# Nanobody replacements on the helical face of a YfcL family protein

The surface that this nanobody covers is mostly helical, with aromatic and small side chains flanked by acidic ones and a short stretch of loop alongside. It belongs to the target, a YfcL family protein from Gammaproteobacteria. All structures and outcomes here are predictions from a structural model, plausible but untested by experiment.

Target sequence: MTAKILTDLYQYFDSILEQDDADILFASSYIRGFIAVEAVAFGDDEQVLSVELYQQVSDKMSAAKAELTPQDITIVVNFWQQLKDYFKC

Starting nanobody: QVQLQESGGGLVQPGGSLRLSCAASGFTFSDYYMYWVRQAPEKGLEWVSTISPKGIYTYYKESVKGRFTVSRDNAKNTLYLQMNSLKPEDAAQYYCATFVYSGGRTRSAYRGQGTQVTVSS

Computed backbone of the complex, before any changes:
């Protein structure tokens, strides 16, 4: 089981910017904004990705969902769920 | 047809400021998230900033937080990036980007041609 740090996640998101899957591009771009805000409370970019960070990001995205269409909410939630394994202890 | 056109780049000394603009047309600008990304020579694309459709939520890459300010004017269909305290590592081609539904359920990514920011002594 490999611990992931925040830098690893950001590098993954940057690699997505060059792909041609517009839904994943949107979801990753949307989610990283929330991560950048919430992660400050947990440390710097070398922090180990924690379940607590995952939960705080999830809560903030849920509070902001009114600005997304139902389809966009589904796309974002599905992608975010796939990233949950990055946040293991 | 979706069009994005960046402007406002140029040559500036370290510590200087630039304001980038992105003129948008061909979609309902006020309904969409807008993004700034950049690409330095021999590097991949790098996310810089995001702004929500109404401009209420703004997000920044950690290395630019406190120095860059993203904004939008929905009446003018224009996205802005105010860049202060510029550093050599900020030198890049800057692009605005968005993801628009075209033809029903298909989302497409759009990016302008970019504007060059050069930071040198």
């Amino acid at each position: 089981m490999t611990a992931k740090i925040l830098t690893d996640l950001y590098q993954y998101f940057d690699s997505i910017l060059e792909q041609d899957d517009a839904d994943i591009l949107f979801a990753s771009s949307y989610i990283r904004g929330f991560i950048a805000v919430e992660a400050v409370a947990f440390g710097d970019d070398e922090q180990v990705l924690s379940v607590e960070l995952y939960q705080q990001v999830s809560d903030k995205m849920s509070a902001a969902k009114a600005e997304l269409t139902p389809q966009d909410i589904t796309i974002v939630v599905n992608f975010w769920q796939q990233l949950k394994d990055y946040f293991k202890c | 047809q979706v069009q994005l056109q960046e402007s406002g780049g140029g040559l500036v000394q370290p510590g200087g400021s630039l304001r980038l603009s992105c003129a948008a047309s061909g979609f309902t600008f006020s309904d969409y998230y807008m993004y700034w990304v950049r690409q330095a020579p021999e590097k991949g694309l790098e996310w810089v900033s995001t702004i929500s459709p109404k401009g209420i939520y703004t997000y920044y890459k950690e290395s630019v937080k406190g120095r860059f300010t993203v904004s939008r004017d929905n009446a003018k269909n224009t996205l802005y990036l105010q860049m202060n305290s510029l550093k050599p590592e900020d030198a890049a081609q800057y692009y605005c980007a968005t993801f628009v539904y075209s033809g029903g359920r298909t989302r497409s990514a759009y990016r302008g041609q970019g504007t060059q920011v050069t930071v040198s002594s």

Numbering runs sequentially along each chain and follows no antibody scheme. At the start, the binder's CDR3 meets target Phe26, Asp23 and Asp72, CDR1 lies against target Ser29 and Tyr30, and CDR2 reaches target Val37 and Glu67. Every replacement is in the binder, and each mutant is made from and compared with the incumbent, the best design so far.

## 1. Tyr101Thr

Tyr101Thr in CDR3 leaves computed binding about level. The tyrosine rests against target Gln71 and Asp72 and hydrogen-bonds to the latter, while the shorter threonine makes no lasting contact. Those interactions appear dispensable here, but with no gain, the starting design stays the incumbent.

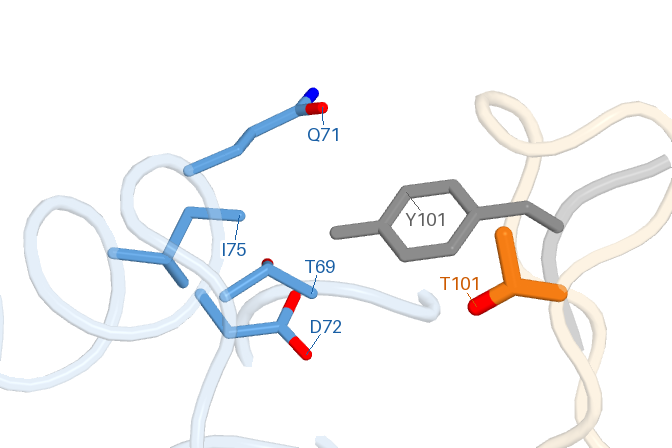
Tyr101Thr, with the old side chain in gray, the new one in orange, and target Thr69, Gln71, Asp72 and Ile75 in blue. In every panel, a dashed line is a polar contact in that particular model; the text follows the consensus of the predictions, so the two can differ.

## 2. Arg107His

The Arg107His mutant is a poorer predicted binder. In CDR3, arginine lies against target Ala22 and Phe26 and forms salt bridges with target Asp23 and Asp72. Histidine is shorter and mostly neutral, so it probably cannot sustain those bridges, though the model gives it no reliable placement.

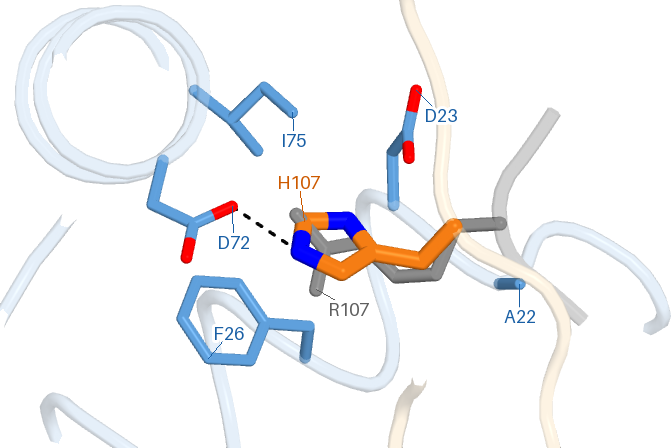
Arg107His beside target Ala22, Asp23, Phe26, Asp72 and Ile75.

## 3. Arg107Tyr

With Arg107Tyr, predicted affinity falls. Tyrosine offers a ring and a hydroxyl but no positive charge for the target's aspartates. Loss of the salt bridges is a likely cause, although the modelled complex is too uncertain to show what replaces them.

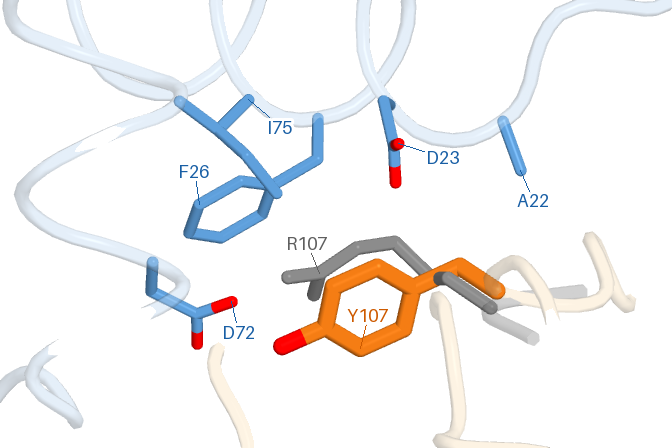
Arg107Tyr laid onto the incumbent's pose, with target Ala22, Asp23, Phe26, Asp72 and Ile75.

## 4. Arg107Leu

Arg107Leu is predicted to bind more weakly, so arginine stays. Leucine could mimic the hydrocarbon stem of arginine but has nothing to offer a carboxylate. Its contacts cannot be assigned with confidence, leaving this an inference from chemistry.

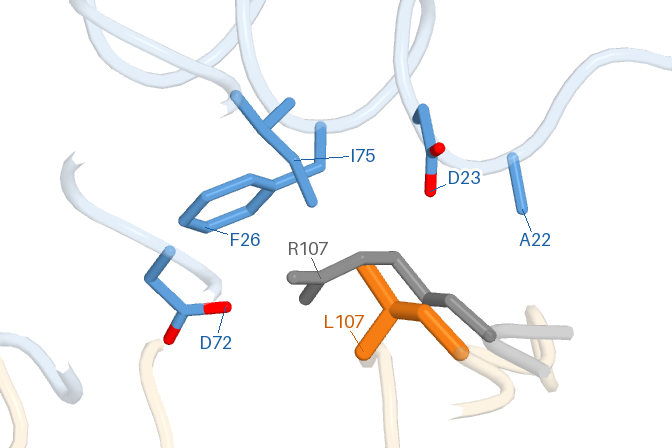
Arg107Leu among target Ala22, Asp23, Phe26, Asp72 and Ile75.

## 5. Lys54Ser

Computed binding goes up with Lys54Ser in CDR2, and this mutant becomes the incumbent. Lysine has no stable partner, whereas serine hydrogen-bonds to target Glu67 through both backbone and hydroxyl. A short donor seems to suit this loop glutamate better than a long, mobile cation, even though binder Tyr59 loses touch with target Phe34.

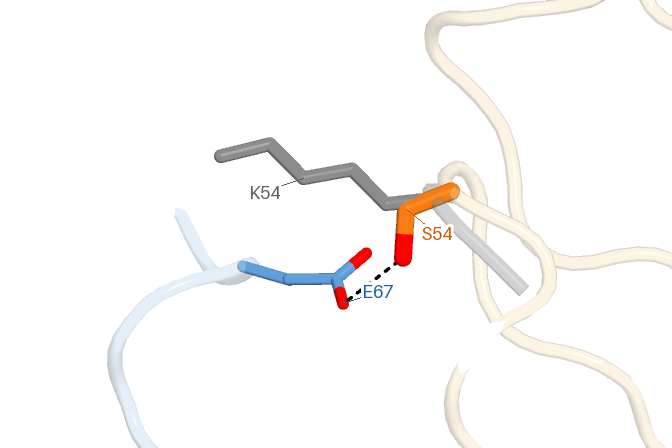
Lys54Ser next to target Glu67.

## 6. Tyr33Phe

Tyr33Phe makes little difference to predicted affinity and is not kept. Either ring at this CDR1 position sits against target Tyr30 and Leu68, which suggests that the hydroxyl adds little to the packing.

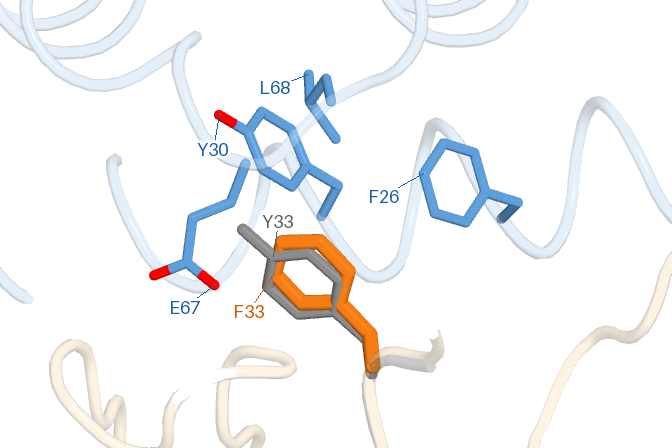
Tyr33Phe with target Phe26, Tyr30, Glu67 and Leu68.

## 7. Phe99Leu

By the model, Phe99Leu is about as likely to bind as the incumbent, which stands. Leucine preserves this CDR3 position's contact with target Leu25 and Phe26, so a ring seems unnecessary. Elsewhere, binder Tyr101 stops packing against target Asp72, and the backbone of binder Arg105 loses its hydrogen bond to target Gln71.

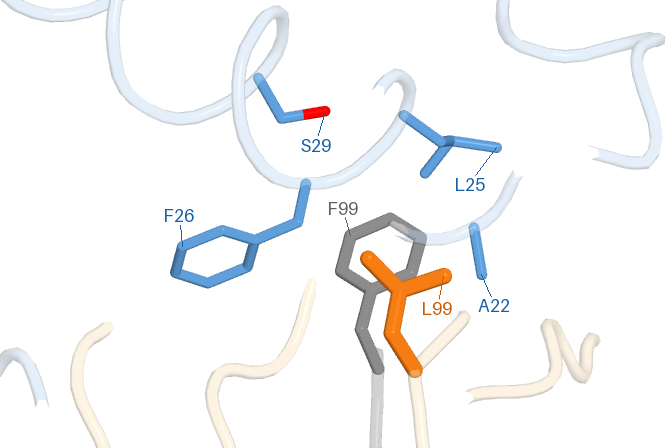
Phe99Leu facing target Ala22, Leu25, Phe26 and Ser29.

## 8. Arg107Trp

Predicted affinity falls sharply with Arg107Trp. A bulky, neutral indole replaces the cation that pairs with target Asp23 and Asp72. Lost charge and crowding may both contribute, but the model yields no trustworthy arrangement to inspect.

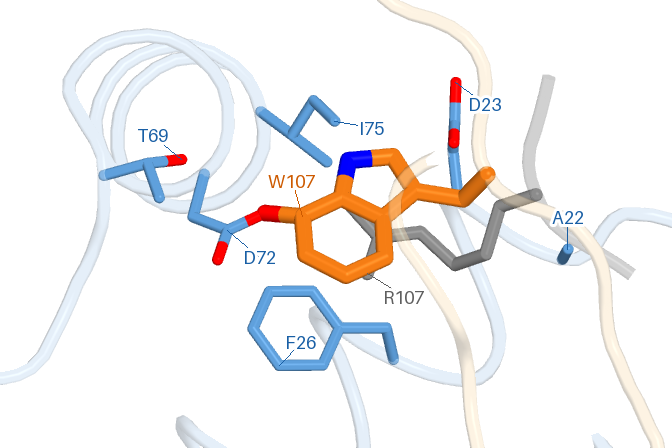
Arg107Trp near target Ala22, Asp23, Phe26, Thr69, Asp72 and Ile75.

## 9. Tyr59Trp

The CDR2 mutant Tyr59Trp is a comparable predicted binder, and tyrosine is retained. Both rings cover target Gly33. Tryptophan adds a hydrogen bond to that glycine's backbone and trades contact with target Val37 for Phe34, so gains and losses may cancel.

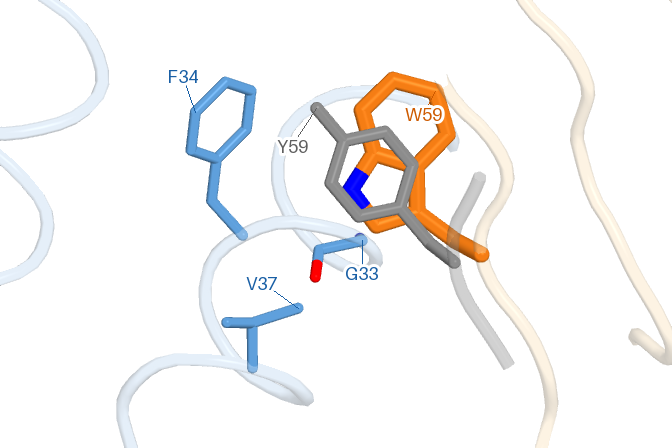
Tyr59Trp alongside target Gly33, Phe34 and Val37.

## 10. Tyr57Glu

Tyr57Glu, also in CDR2, is predicted to bind more tightly and joins Lys54Ser in the incumbent. Tyrosine only grazes target Glu67, and the new glutamate puts a negative charge near that same acid. Such a pairing would ordinarily repel, so the contacts do not explain the gain.

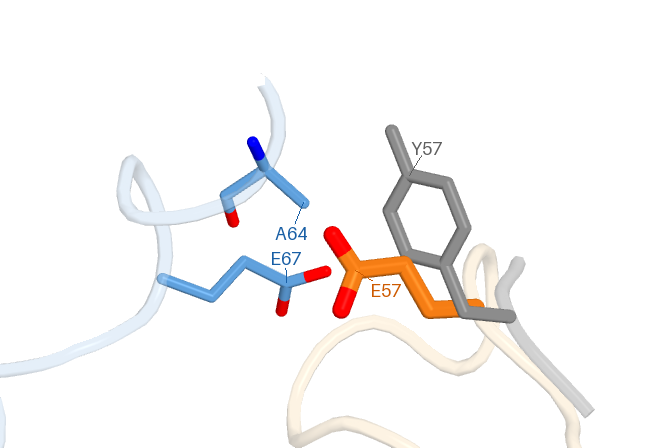
Tyr57Glu with target Ala64 and Glu67.

## 11. Thr106Pro

Computed binding goes down with Thr106Pro. Neither residue at this CDR3 position holds a contact with the target, so any explanation is indirect. Proline restricts the backbone and removes an amide hydrogen, which might disturb the loop that presents binder Arg107.

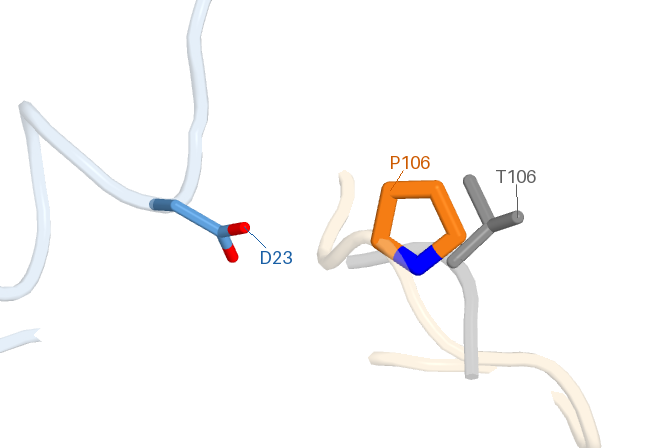
Thr106Pro shown with target Asp23.

## 12. Ser108Arg

Ser108Arg leaves predicted affinity essentially unchanged and is set aside. Serine and arginine alike only brush target Ala22. The extra positive charge in CDR3 finds no acidic partner, which may be why it brings no benefit.

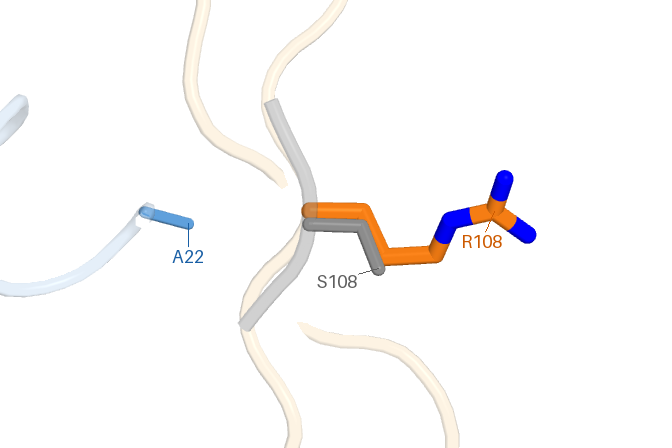
Ser108Arg beside target Ala22.

## 13. Arg107Tyr

Made now on the Lys54Ser/Tyr57Glu incumbent, Arg107Tyr gives a far poorer predicted binder. Tyrosine contacts target Ala22, Phe26, Asp72 and Ile75, hydrogen-bonding to Asp72 and, through its backbone, to target Asp23. The salt bridges are gone, however, as are the hydrogen bond from binder Tyr101 to target Asp72 and the like-charge contact of binder Glu46 with target Asp14. Neutral packing and hydrogen bonds apparently cannot make up for arginine's charge.

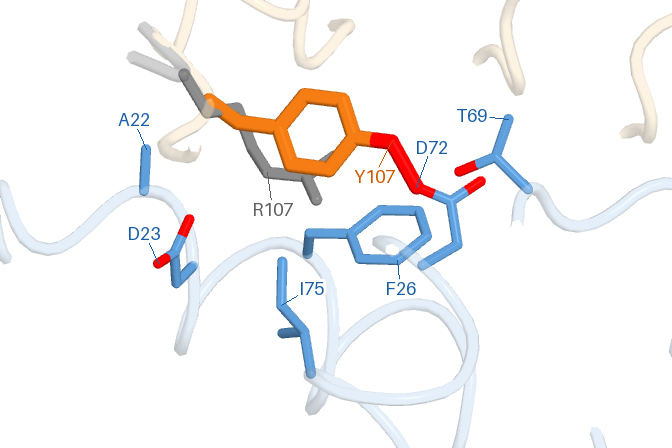
Arg107Tyr amid target Ala22, Asp23, Phe26, Thr69, Asp72 and Ile75.

## 14. Ser52Phe

Ser52Phe makes the nanobody less likely to bind, by the model. This CDR2 serine hydrogen-bonds to target Glu67. Phenylalanine gives up that bond to lie against target Tyr30 and Phe34, while binder Tyr33 gains contact with target Phe26. The small polar residue seems worth more than the added aromatic packing.

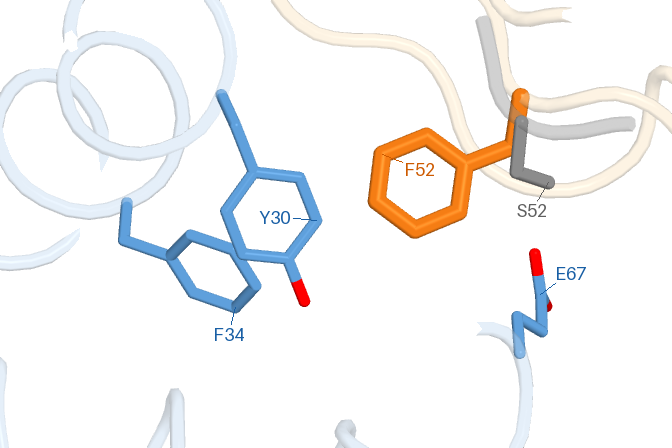
Ser52Phe with target Tyr30, Phe34 and Glu67.

## 15. Glu57Phe

The Glu57Phe mutant is predicted to bind more weakly. Phenylalanine removes the like charge near target Glu67 and rests against that residue instead. Glutamate has now outperformed both aromatic residues seen here, for reasons the contacts do not reveal.

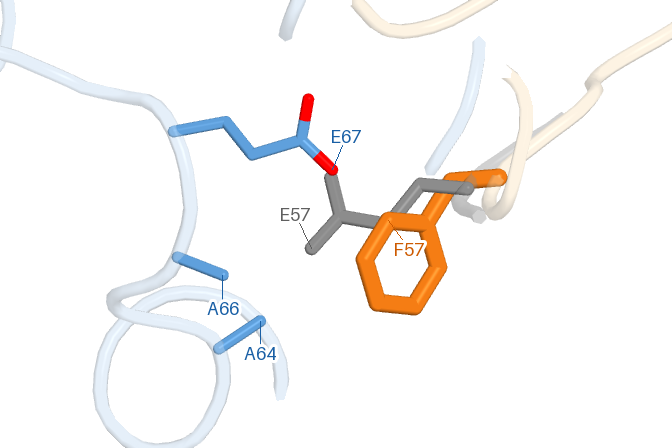
Glu57Phe near target Ala64, Ala66 and Glu67.

## 16. Tyr35Leu

Predicted affinity rises with Tyr35Leu in CDR1, and the replacement is carried forward. Leucine keeps tyrosine's contact with target Ser29, and binder Tyr33 now reaches target Phe26. The smaller side chain may let the neighbouring ring settle more closely against the helix.

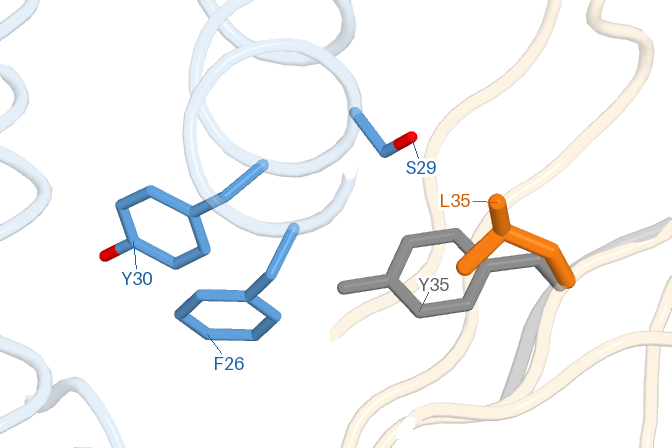
Tyr35Leu facing target Phe26, Ser29 and Tyr30.

## 17. Pro53Lys

Pro53Lys yields a poorer predicted binder. Proline sits against target Glu67, whereas lysine hydrogen-bonds to its backbone. Meanwhile, the bonds to Glu67 from binder Ser52 and the backbone of binder Ser54 disappear, and binder Tyr33 leaves target Leu68. Proline probably holds CDR2 in the shape that these interactions need.

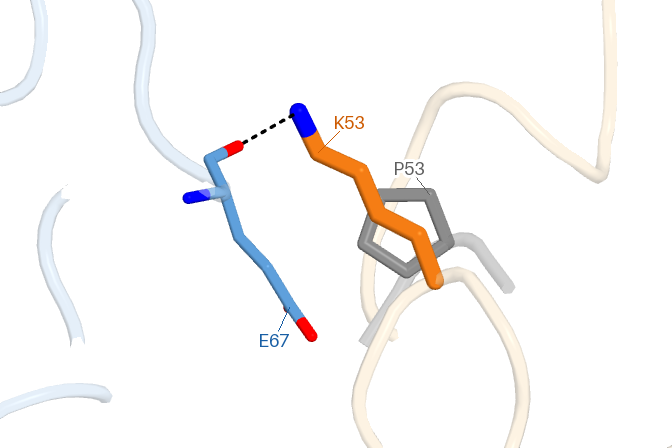
Pro53Lys next to target Glu67.

## 18. Ile56Gly

Computed binding holds steady with Ile56Gly, and the incumbent is unchanged. Either residue makes only marginal contact with target Glu67, so this CDR2 side chain appears to contribute little to the interface.

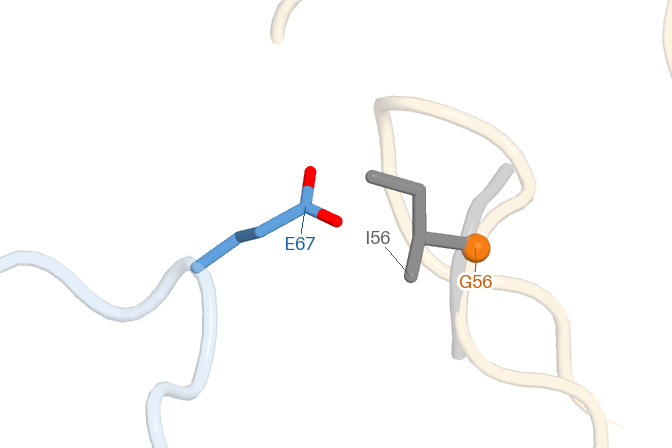
Ile56Gly shown with target Glu67.

## 19. Phe99Met

Phe99Met is a better predicted binder and becomes the incumbent. Methionine touches target Leu25 and Phe26, just as phenylalanine and leucine do, so the partners alone do not account for the gain. Its flexible, unbranched chain may fit them more snugly, although leucine was tried on an earlier incumbent.

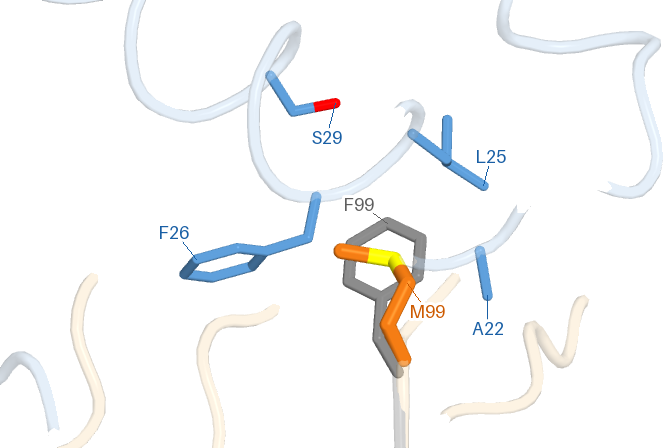
Phe99Met alongside target Ala22, Leu25, Phe26 and Ser29.

## The resulting design

The best design overall is Tyr35Leu/Lys54Ser/Tyr57Glu/Phe99Met. It is predicted to bind far more tightly than the starting nanobody, and its interface is modelled with confidence.

Final sequence: QVQLQESGGGLVQPGGSLRLSCAASGFTFSDYYMLWVRQAPEKGLEWVSTISPSGIETYYKESVKGRFTVSRDNAKNTLYLQMNSLKPEDAAQYYCATMVYSGGRTRSAYRGQGTQVTVSS

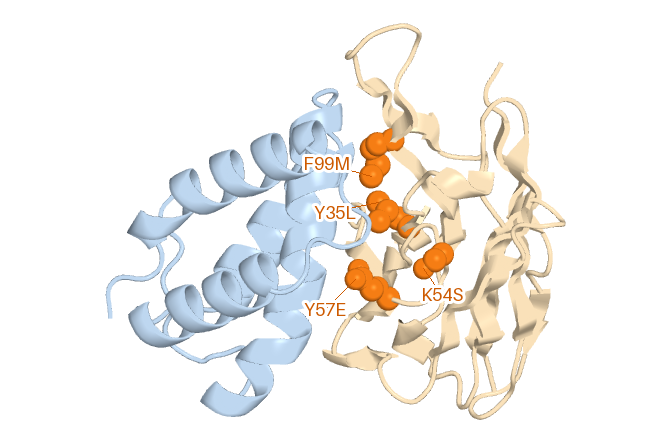
The whole final complex, with the target in pale blue, the binder in pale orange and the side chains that differ from the start as orange spheres.

## What this target wants from a binder

The predictions most clearly favor arginine at binder position 107, where it pairs with target Asp23 and Asp72 while lying against Phe26. Histidine, leucine, tyrosine and tryptophan all lower computed binding there. Placement of the charge seems to matter, since arginine at binder position 108 adds nothing.

Around target Glu67, the model favors small hydrogen-bond donors flanking a proline, as in binder Ser52, Pro53 and Ser54. It disfavors phenylalanine at 52 and, despite the nearby acid, lysine at 53 or 54. Glutamate is preferred to an aromatic ring at binder position 57, though this remains unexplained.

Against the target helix bearing Leu25, Phe26, Ser29 and Tyr30, the predictions favor medium-sized hydrophobic side chains, binder Leu35 and Met99, with either tyrosine or phenylalanine at 33. Binder Tyr59 covers target Gly33, where tryptophan serves about equally well. In the framework, binder Val37 and Leu45 meet target Leu17, and binder Trp47 meets target Arg32 and Gly33, but their preferences are untested. Binder positions 56 and 101 tolerate the smaller residues tried, whereas the model argues against proline at 106, next to the key arginine.